# Mutating an antibody against a streptococcal EIIB subunit

The target is the PTS transporter subunit EIIB from Streptococcus.

Target sequence: MASNTEIAKQVINAIGGASNVRSVAHCATRLRVMVKDETVIDKNTVENIEKVQGAFFNSGQYQIIFGTGTVNKIYDEVVAQGLTTTSNSDQKAAAATQGTAYQRAIRTF

Starting antibody Fv, with each chain numbered sequentially: VH: EVQLVESGGGLVQPGGSLRLSCAASGFTFSDSSMHWVRQAPGKGLEWVAYILIDAGVTSYADSVKGRFTISADTSKNTAYLQMNSLRAEDTAVYYCARDDLMLGGAIAYWGQGTLVTVSS VL: DIQMTQSPSSLSASVGDRVTITCRASQSILDRLAWYQQKPGKAPKLLIYSASSLQSGVPSRFSGSRSGTDFTLTISSLQPEDFATYYCQQRRGFTSTFGQGTKVEIK

Folding the sequences together gives this model.
Amino acid sequence: MASNTEIAKQVINAIGGASNVRSVAHCATRLRVMVKDETVIDKNTVENIEKVQGAFFNSGQYQIIFGTGTVNKIYDEVVAQGLTTTSNSDQKAAAATQGTAYQRAIRTF
Amino acid sequence: EVQLVESGGGLVQPGGSLRLSCAASGFTFSDSSMHWVRQAPGKGLEWVAYILIDAGVTSYADSVKGRFTISADTSKNTAYLQMNSLRAEDTAVYYCARDDLMLGGAIAYWGQGTLVTVSS
Amino acid sequence: DIQMTQSPSSLSASVGDRVTITCRASQSILDRLAWYQQKPGKAPKLLIYSASSLQSGVPSRFSGSRSGTDFTLTISSLQPEDFATYYCQQRRGFTSTFGQGTKVEIK
């Protein structure tokens, strides 16, 4: 049985490492991650991590389901490993502007 | 203290529609995942549908895709199963069930079930 | 879809016997397997979660184990109240599958 520290390490590695992470937030049941490059996320590995009940993209975030209580412990371990944290609402706002800016840049070309 | 109460079962003709309700109490509904599980008379358990309530993520058994829709109303703490194009093989007791993420997604809490009979 | 093959479909045993029931998953489900007991006219009752963890209030004669994609429920000393049907359930991601069930009859 993996410790919460080990689980947090596995999550960080599977989403492309700390260098790929823009920010981390959580809600009552899920860890919410905004990354620099979504194509680096190993979705199959994430879904196979102990205590992960599922994972999906929604609202511009990669959301990893841990459940009430467990998510707080995993979030604390992620913070202890030095990742940037923010509120869920601020993370959602950042995700919305990221897609729009990219699409406008492509069209200008 | 967790309670799940199904309602809406009954007799319906093939091709008809029925909506089941699952009134929930004793836990934070919006933070939860819910299932519908059915059991035909004398048969085993069959998983039907799943919802992650606050995100609206849903999934269905192949036998019901396109005909059944799971939903939730957080203002009423109630999950629903809309069943359309009903067939005789949909005859079963329908349980609503709370997925418990602390238990690896196992179901510790079940309703008592509501009977749906699809017959001419 | 992940299929769960449960065996045997039924068995008869005496009080005090050791009973084993198996489920095999068609692909890896890690430890995301639960065991349930169901008595006639009742909703299922959770026995084992996460392949081997005993649910609160369940007697210690019940145990679960995993070897790869093979899962076993064991009743170490069968009691008269253990007459029931038993189901395994996998829950990987957002879908779920039950085994076909094992009816345990007490001689």

All structures and binding effects here are computed, and only experiments could confirm them.

## Design 1

The starting antibody, our first template, receives heavy Gly104Leu, light Gly93Asp and light Phe94Tyr. Both glycines graze target Gln53, while Phe94, in CDR-L3, rests against Phe56 and Ile65 on the target's strands.

The combination is predicted to diminish binding and yields no reliable pose. Side chains may crowd the glycine sites, or tyrosine's hydroxyl may suit a hydrophobic patch poorly, but these effects cannot be separated.

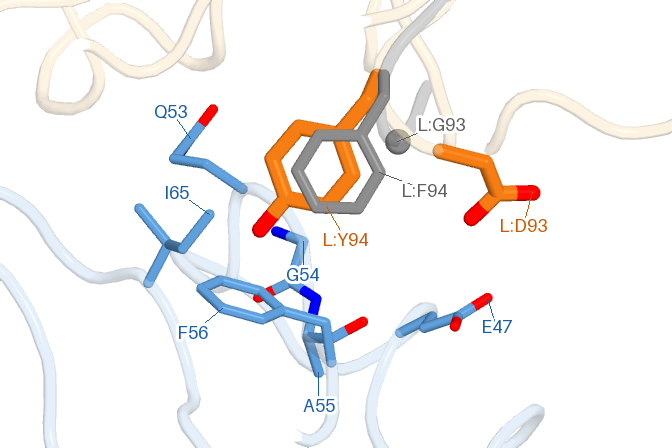
Light Phe94Tyr and Gly93Asp overlaid on the template's pose near target Gln53, Phe56 and Ile65, with old side chains gray, new ones orange and target residues blue. The close-ups each come from a single predicted structure, whose polar contacts are dashed; some don't hold up in repeat predictions, and the text doesn't count them.

## Design 2

Heavy Leu101Arg changes a CDR-H3 residue that packs against target Gln53, Ile65 and Gly67.

This design underperforms in silico, and its placement on the target is uncertain. Arginine's charge is costly to strip of water, which plausibly makes it a poor partner for this uncharged surface.

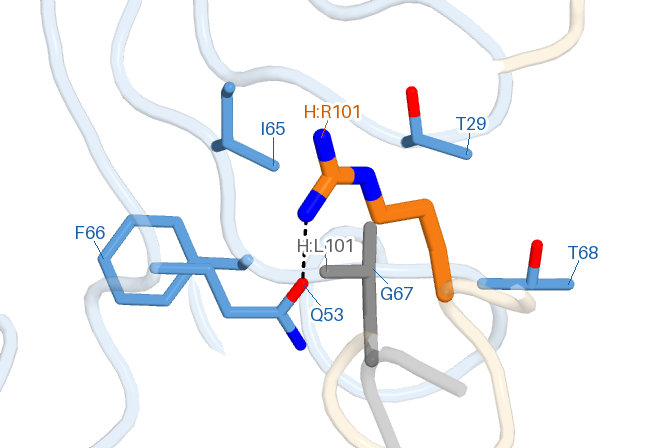
Heavy Leu101Arg with target Gln53, Ile65 and Gly67.

## Design 3

In CDR-H2, heavy Ala55Met lengthens a side chain that sits against target Phe56.

The mutation is predicted to diminish binding, and no dependable complex emerges. Methionine is chemically compatible with an aromatic ring, so the trouble may be one of fit.

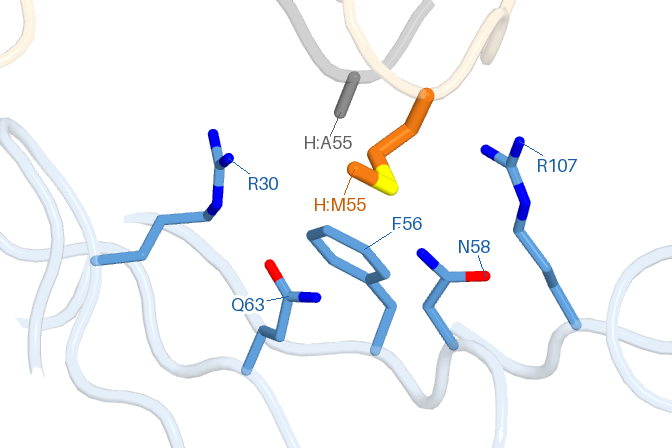
Heavy Ala55Met near target Arg30, Phe56 and Asn58.

## Design 4

The light chain takes Leu30Ser, Gly93Thr and Phe94Ile. Leu30, in CDR-L1, leans on Asn48 in a target helix. Gly93 skims target Gln53, and Phe94 covers Phe56 and Ile65.

Together they underperform in silico, leaving the pose unresolved. Threonine and isoleucine both branch close to the backbone and might strain CDR-L3, though no single mutation can be blamed. The starting antibody remains the template.

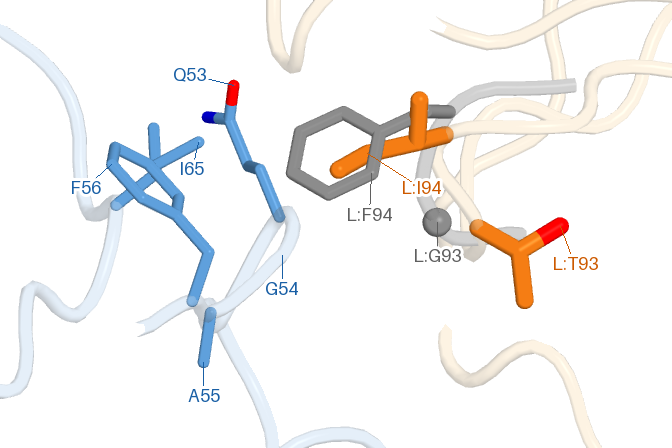
Light Phe94Ile and Gly93Thr beside target Gln53, Phe56 and Ile65.

## Design 5

The heavy chain takes Asp31Ile, Leu101Tyr and Gly104Asn. Asp31, in CDR-H1, only brushes the target loop residues Ala28 and Thr29. Leu101 lies against target Gln53, Ile65 and Gly67, and Gly104 grazes Gln53.

This set is predicted to boost binding and becomes the template. Ile31 packs against Thr29, Tyr101 keeps leucine's partners while also reaching Thr29, and Asn104 hydrogen-bonds to Gln53. Light Phe94 additionally meets target Ala55. Broader packing and a well-matched polar partner probably help, but the credit belongs to the group.

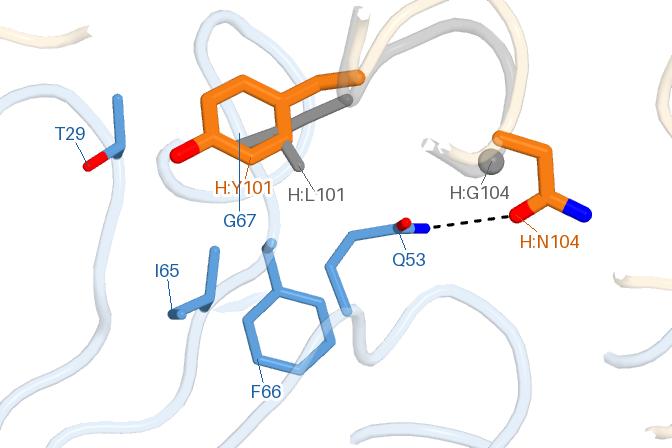
Heavy Leu101Tyr and Gly104Asn with target Thr29, Gln53, Ile65 and Gly67.

## Design 6

Heavy Ala55Thr alters a residue that, in this template, touches target Phe56 and hydrogen-bonds through its backbone to target Asn58.

The mutation is predicted to diminish binding sharply, with no trustworthy pose. Threonine is only modestly larger than alanine. Taken with the methionine result, this suggests that the position has little spare room.

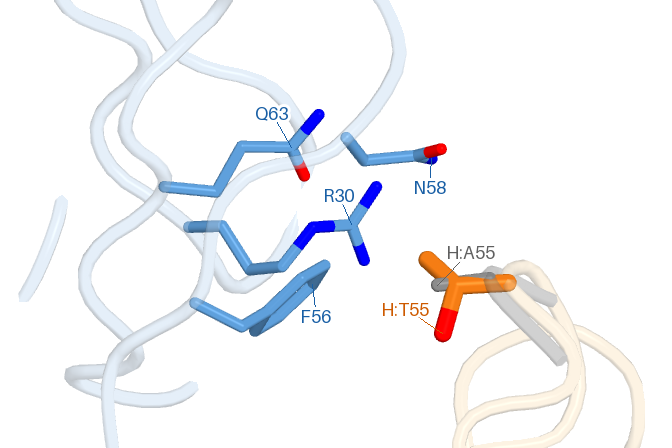
Heavy Ala55Thr near target Phe56 and Asn58.

## Design 7

Light Phe94Leu replaces the ring lying across target Gly54, Ala55, Phe56 and Ile65.

The design outperforms in silico and is the new template. Leu94 packs only against Phe56. Meanwhile, heavy Tyr101 trades its packing on target Gln53 for a backbone hydrogen bond, and heavy Asn104 loses its bond to that residue. A smaller hydrophobic side chain may let the neighboring loops settle more comfortably, although the contacts alone do not explain the gain.

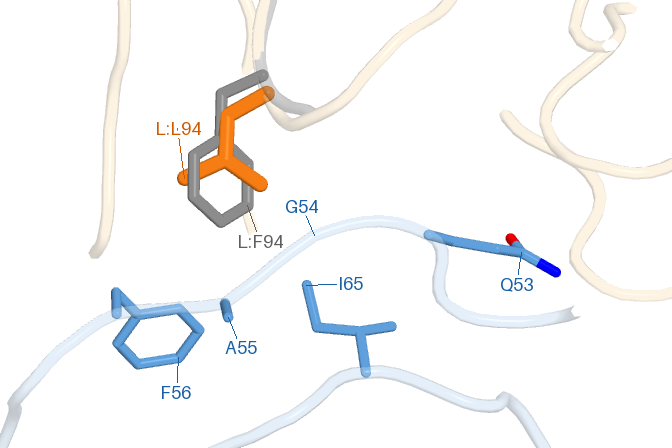
Light Phe94Leu with target Gly54, Ala55, Phe56 and Ile65.

## Design 8

This design combines heavy Asp54Glu, heavy Ala55Phe and light Arg91Leu. Asp54 forms a salt bridge with target Arg30, heavy Ala55 contacts target Phe56, and Arg91 hydrogen-bonds to the backbone of target Gln53.

It underperforms badly in silico and has no convincing pose. Glutamate keeps the charge but changes its reach, and leucine cannot make arginine's hydrogen bond. Phenylalanine also enlarges an apparently tight position. Any of these could contribute.

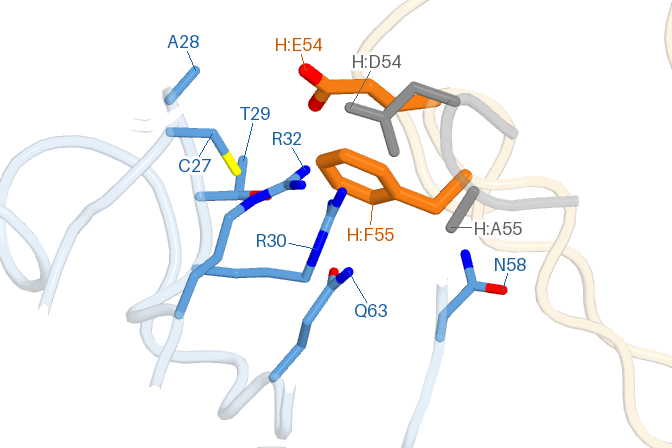
Heavy Ala55Phe and Asp54Glu overlaid on the template's pose near target Arg30 and Asn58.

## Design 9

Light Arg92Leu mutates a CDR-L3 residue that hydrogen-bonds to Asn44 and Asn48 on the target helix.

The substitution is predicted to diminish binding greatly. Leu92 makes only glancing contact with target Glu47 and Asn48, and neighboring light Arg91 loses its bond to the Gln53 backbone. This polar face of the helix seems to need a long hydrogen-bond donor, which may also steady the rest of the antibody loop.

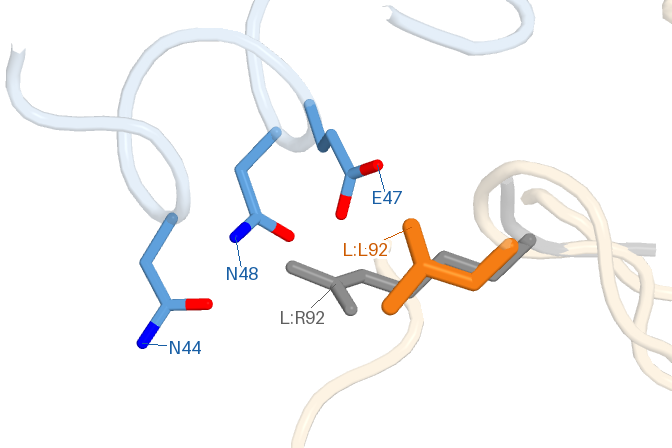
Light Arg92Leu facing target Asn44, Glu47 and Asn48.

## Design 10

Heavy Ala55Ser joins light Arg92Asn and Gly93Asp. The alanine adjoins target Phe56, the arginine bonds to Asn44 and Asn48, and the glycine lightly touches Glu47, Gln53 and Gly54.

In silico, the trio underperforms by a wide margin and cannot be placed with confidence. Asparagine may be too short to replace arginine, aspartate could repel target Glu47, and serine puts a hydroxyl beside a hydrophobic ring. Their individual shares are unknown.

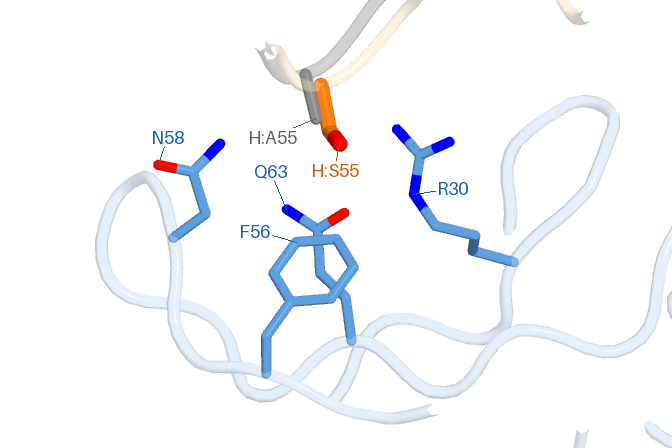
Heavy Ala55Ser overlaid on the template's pose near target Phe56 and Asn58.

## Design 11

Light Arg32Val changes a CDR-L1 residue that hydrogen-bonds to the backbone of target Glu47, Ile49 and Val52, where the helix gives way to a loop.

This single mutation is predicted to diminish binding severely, and no credible pose remains. Helix ends and loops often expose carbonyl oxygens, which arginine's guanidinium group can bridge. Valine's side chain has neither the reach nor the donors, so an anchor is probably lost.

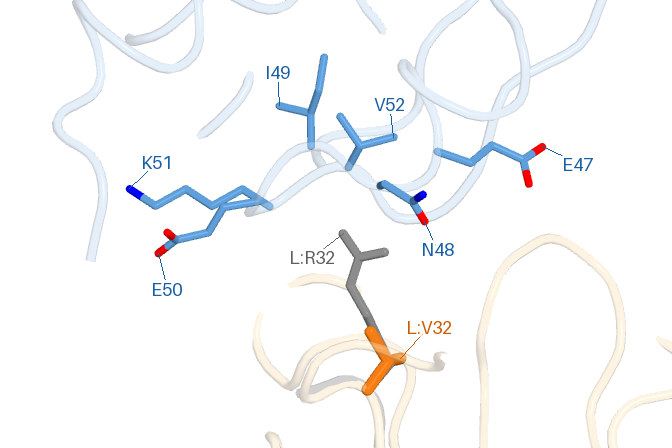
Light Arg32Val with target Glu47, Ile49 and Val52.

## Design 12

Heavy Gly105Asn accompanies light Leu30Val and Arg91Gly. Gly105 skims target Gln53, Leu30 rests on Asn48, and Arg91 bonds to the Gln53 backbone.

Predicted binding is essentially unchanged, so Design 7 stays the template. Val30 still touches Asn48, while Gly91 has no lasting target contact. Asn105 packs against Gln53 and makes a backbone hydrogen bond to it. Heavy Asn104 regains its bond to Gln53 as heavy Tyr101 loses its own. Gains and losses around this glutamine may simply cancel.

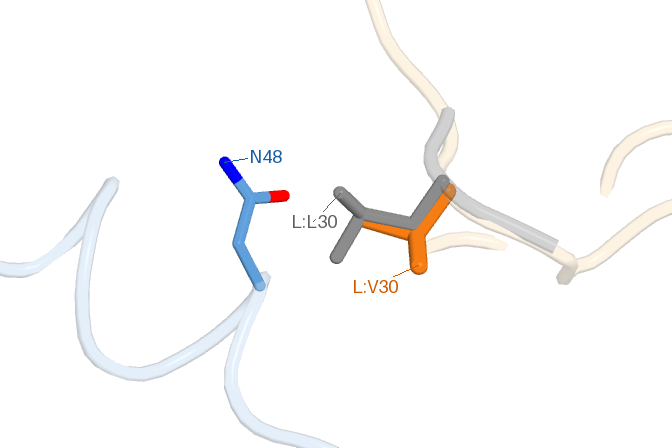
Light Leu30Val beside target Asn48.

## Design 13

Light Leu30Gly removes the side chain that leans on target Asn48.

The result outperforms in silico and takes over as the template. Gly30 makes no persistent contact, but light Arg32 now packs against Asn48. Leucine is an indifferent partner for a polar amide, and clearing it away may let the arginine sit closer to the helix.

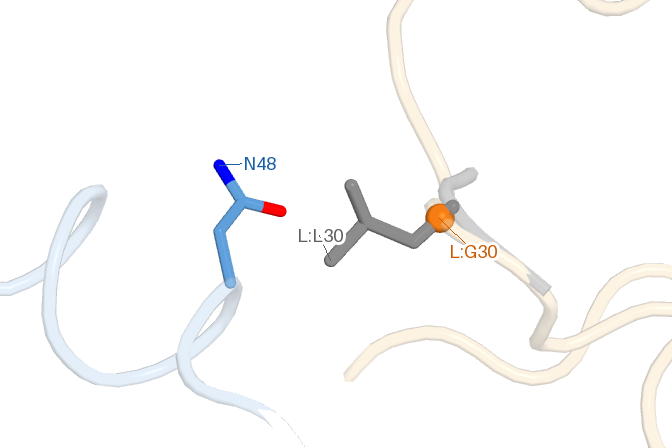
Light Leu30Gly beside target Asn48.

## Design 14

Heavy Met102Asp changes a CDR-H3 residue that only just reaches Thr68 in a target loop.

The mutation is predicted to boost binding and is carried into the template. Asp102 has no stable target contact, while heavy Ile31 gains packing against target Ala28. The contacts offer no direct explanation. Aspartate may suit a water-exposed position better than methionine, or subtly reshape the loop.

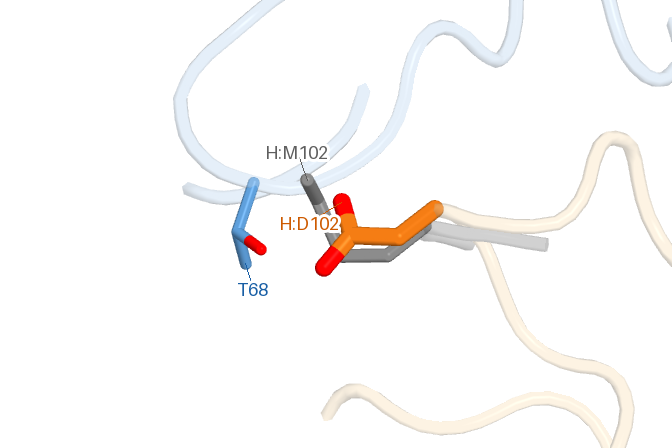
Heavy Met102Asp near target Thr68.

## Design 15

Heavy Leu52Tyr enlarges a CDR-H2 residue nestled against target Arg30, Phe56 and Ile65.

The design underperforms in silico. Tyr52 keeps that packing and adds hydrogen bonds to target Thr29 and Arg30. Around target Gln53, heavy Asn104 and Gly105 gain hydrogen bonds, while heavy Tyr101 swaps its backbone bond for packing. However, heavy Ile31 leaves target Ala28, and light Arg92 loses its bond to the Asn44 backbone. The larger ring may shift the whole antibody, so that attractive local bonds cost a better overall fit.

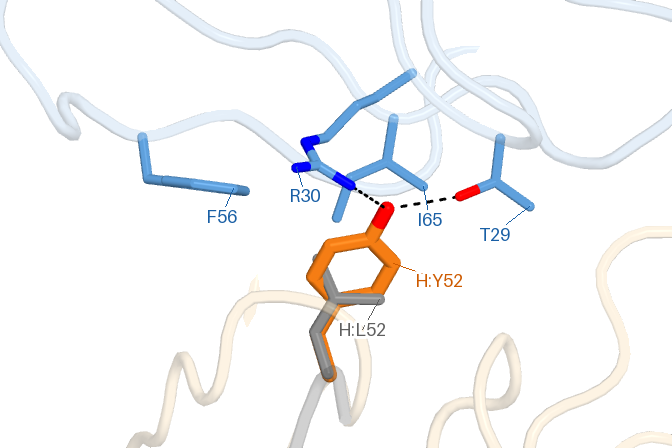
Heavy Leu52Tyr with target Thr29, Arg30, Phe56 and Ile65.

## Design 16

Light Ser28Gly trims a CDR-L1 residue with only a faint contact to target Asn48.

The design performs about the same in silico, and the template is kept. Gly28 likewise just brushes Asn48, suggesting that the serine side chain contributes little at this edge of the interface.

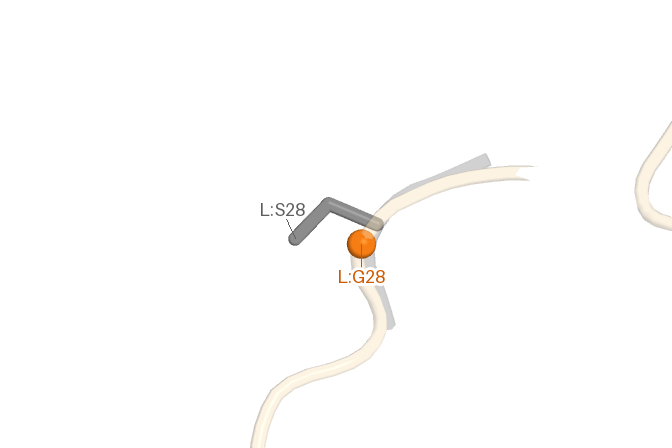
Close-up of light Ser28Gly, with no target residue near enough to be drawn.

## Design 17

Heavy Ala55Trp places the largest side chain where alanine meets target Phe56.

The mutation is predicted to diminish binding drastically, and the pose is again undetermined. An indole ring probably cannot fit here. Methionine, threonine and tryptophan each do worse on their own, consistent with a close approach that favors alanine's methyl group.

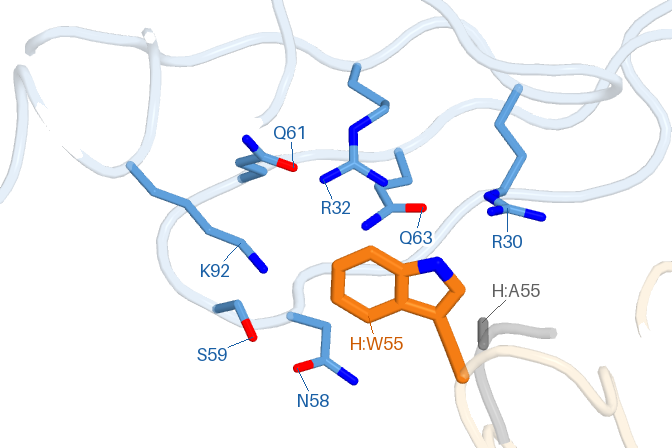
Heavy Ala55Trp near target Arg30, Asn58 and Gln63.

## What this target wants from a binder

Design 14 is the best overall, with a confidently modelled interface and far better predicted binding than the starting antibody. It carries heavy Asp31Ile, Leu101Tyr, Met102Asp and Gly104Asn, plus light Leu30Gly and Phe94Leu.

Final sequence: VH: EVQLVESGGGLVQPGGSLRLSCAASGFTFSISSMHWVRQAPGKGLEWVAYILIDAGVTSYADSVKGRFTISADTSKNTAYLQMNSLRAEDTAVYYCARDDYDLNGAIAYWGQGTLVTVSS VL: DIQMTQSPSSLSASVGDRVTITCRASQSIGDRLAWYQQKPGKAPKLLIYSASSLQSGVPSRFSGSRSGTDFTLTISSLQPEDFATYYCQQRRGLTSTFGQGTKVEIK

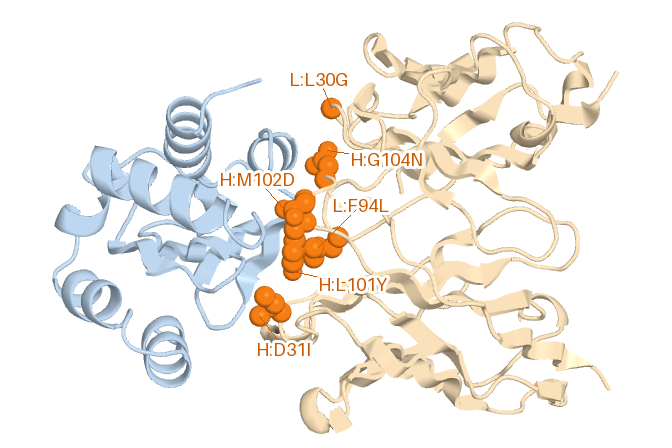
The whole final complex, with the target pale blue, the antibody pale orange and side chains that differ from the start as orange spheres.

On the target's strands, the predictions favor hydrophobic side chains of restrained size. Heavy Leu52, Ala55 and Val57 and light Leu94 gather around target Phe56, with heavy Asp54 pairing with target Arg30 alongside. Heavy Tyr101 spans target Thr29, Ile65 and Gly67, and heavy Ile31 covers Ala28 and Thr29, although neither mutation is tested alone.

At the target helix and the loop after it, the predictions favor long, positively charged donors. Light Arg32 binds the backbone of Glu47, Asn48, Ile49 and Val52. Light Arg92 hydrogen-bonds to Asn44 and Asn48 and forms a salt bridge with Glu47. Light Arg91 bonds to the target Gln53 backbone but appears more negotiable. At the margins, glycine at light 30 and aspartate at heavy 102 are preferred despite making no steady contact.

The predictions argue against replacing light Arg32 or Arg92 with hydrophobic residues, enlarging heavy Ala55, or placing tyrosine at heavy 52 or arginine at heavy 101. Throughout, they favor a comfortable overall fit over simply adding contacts.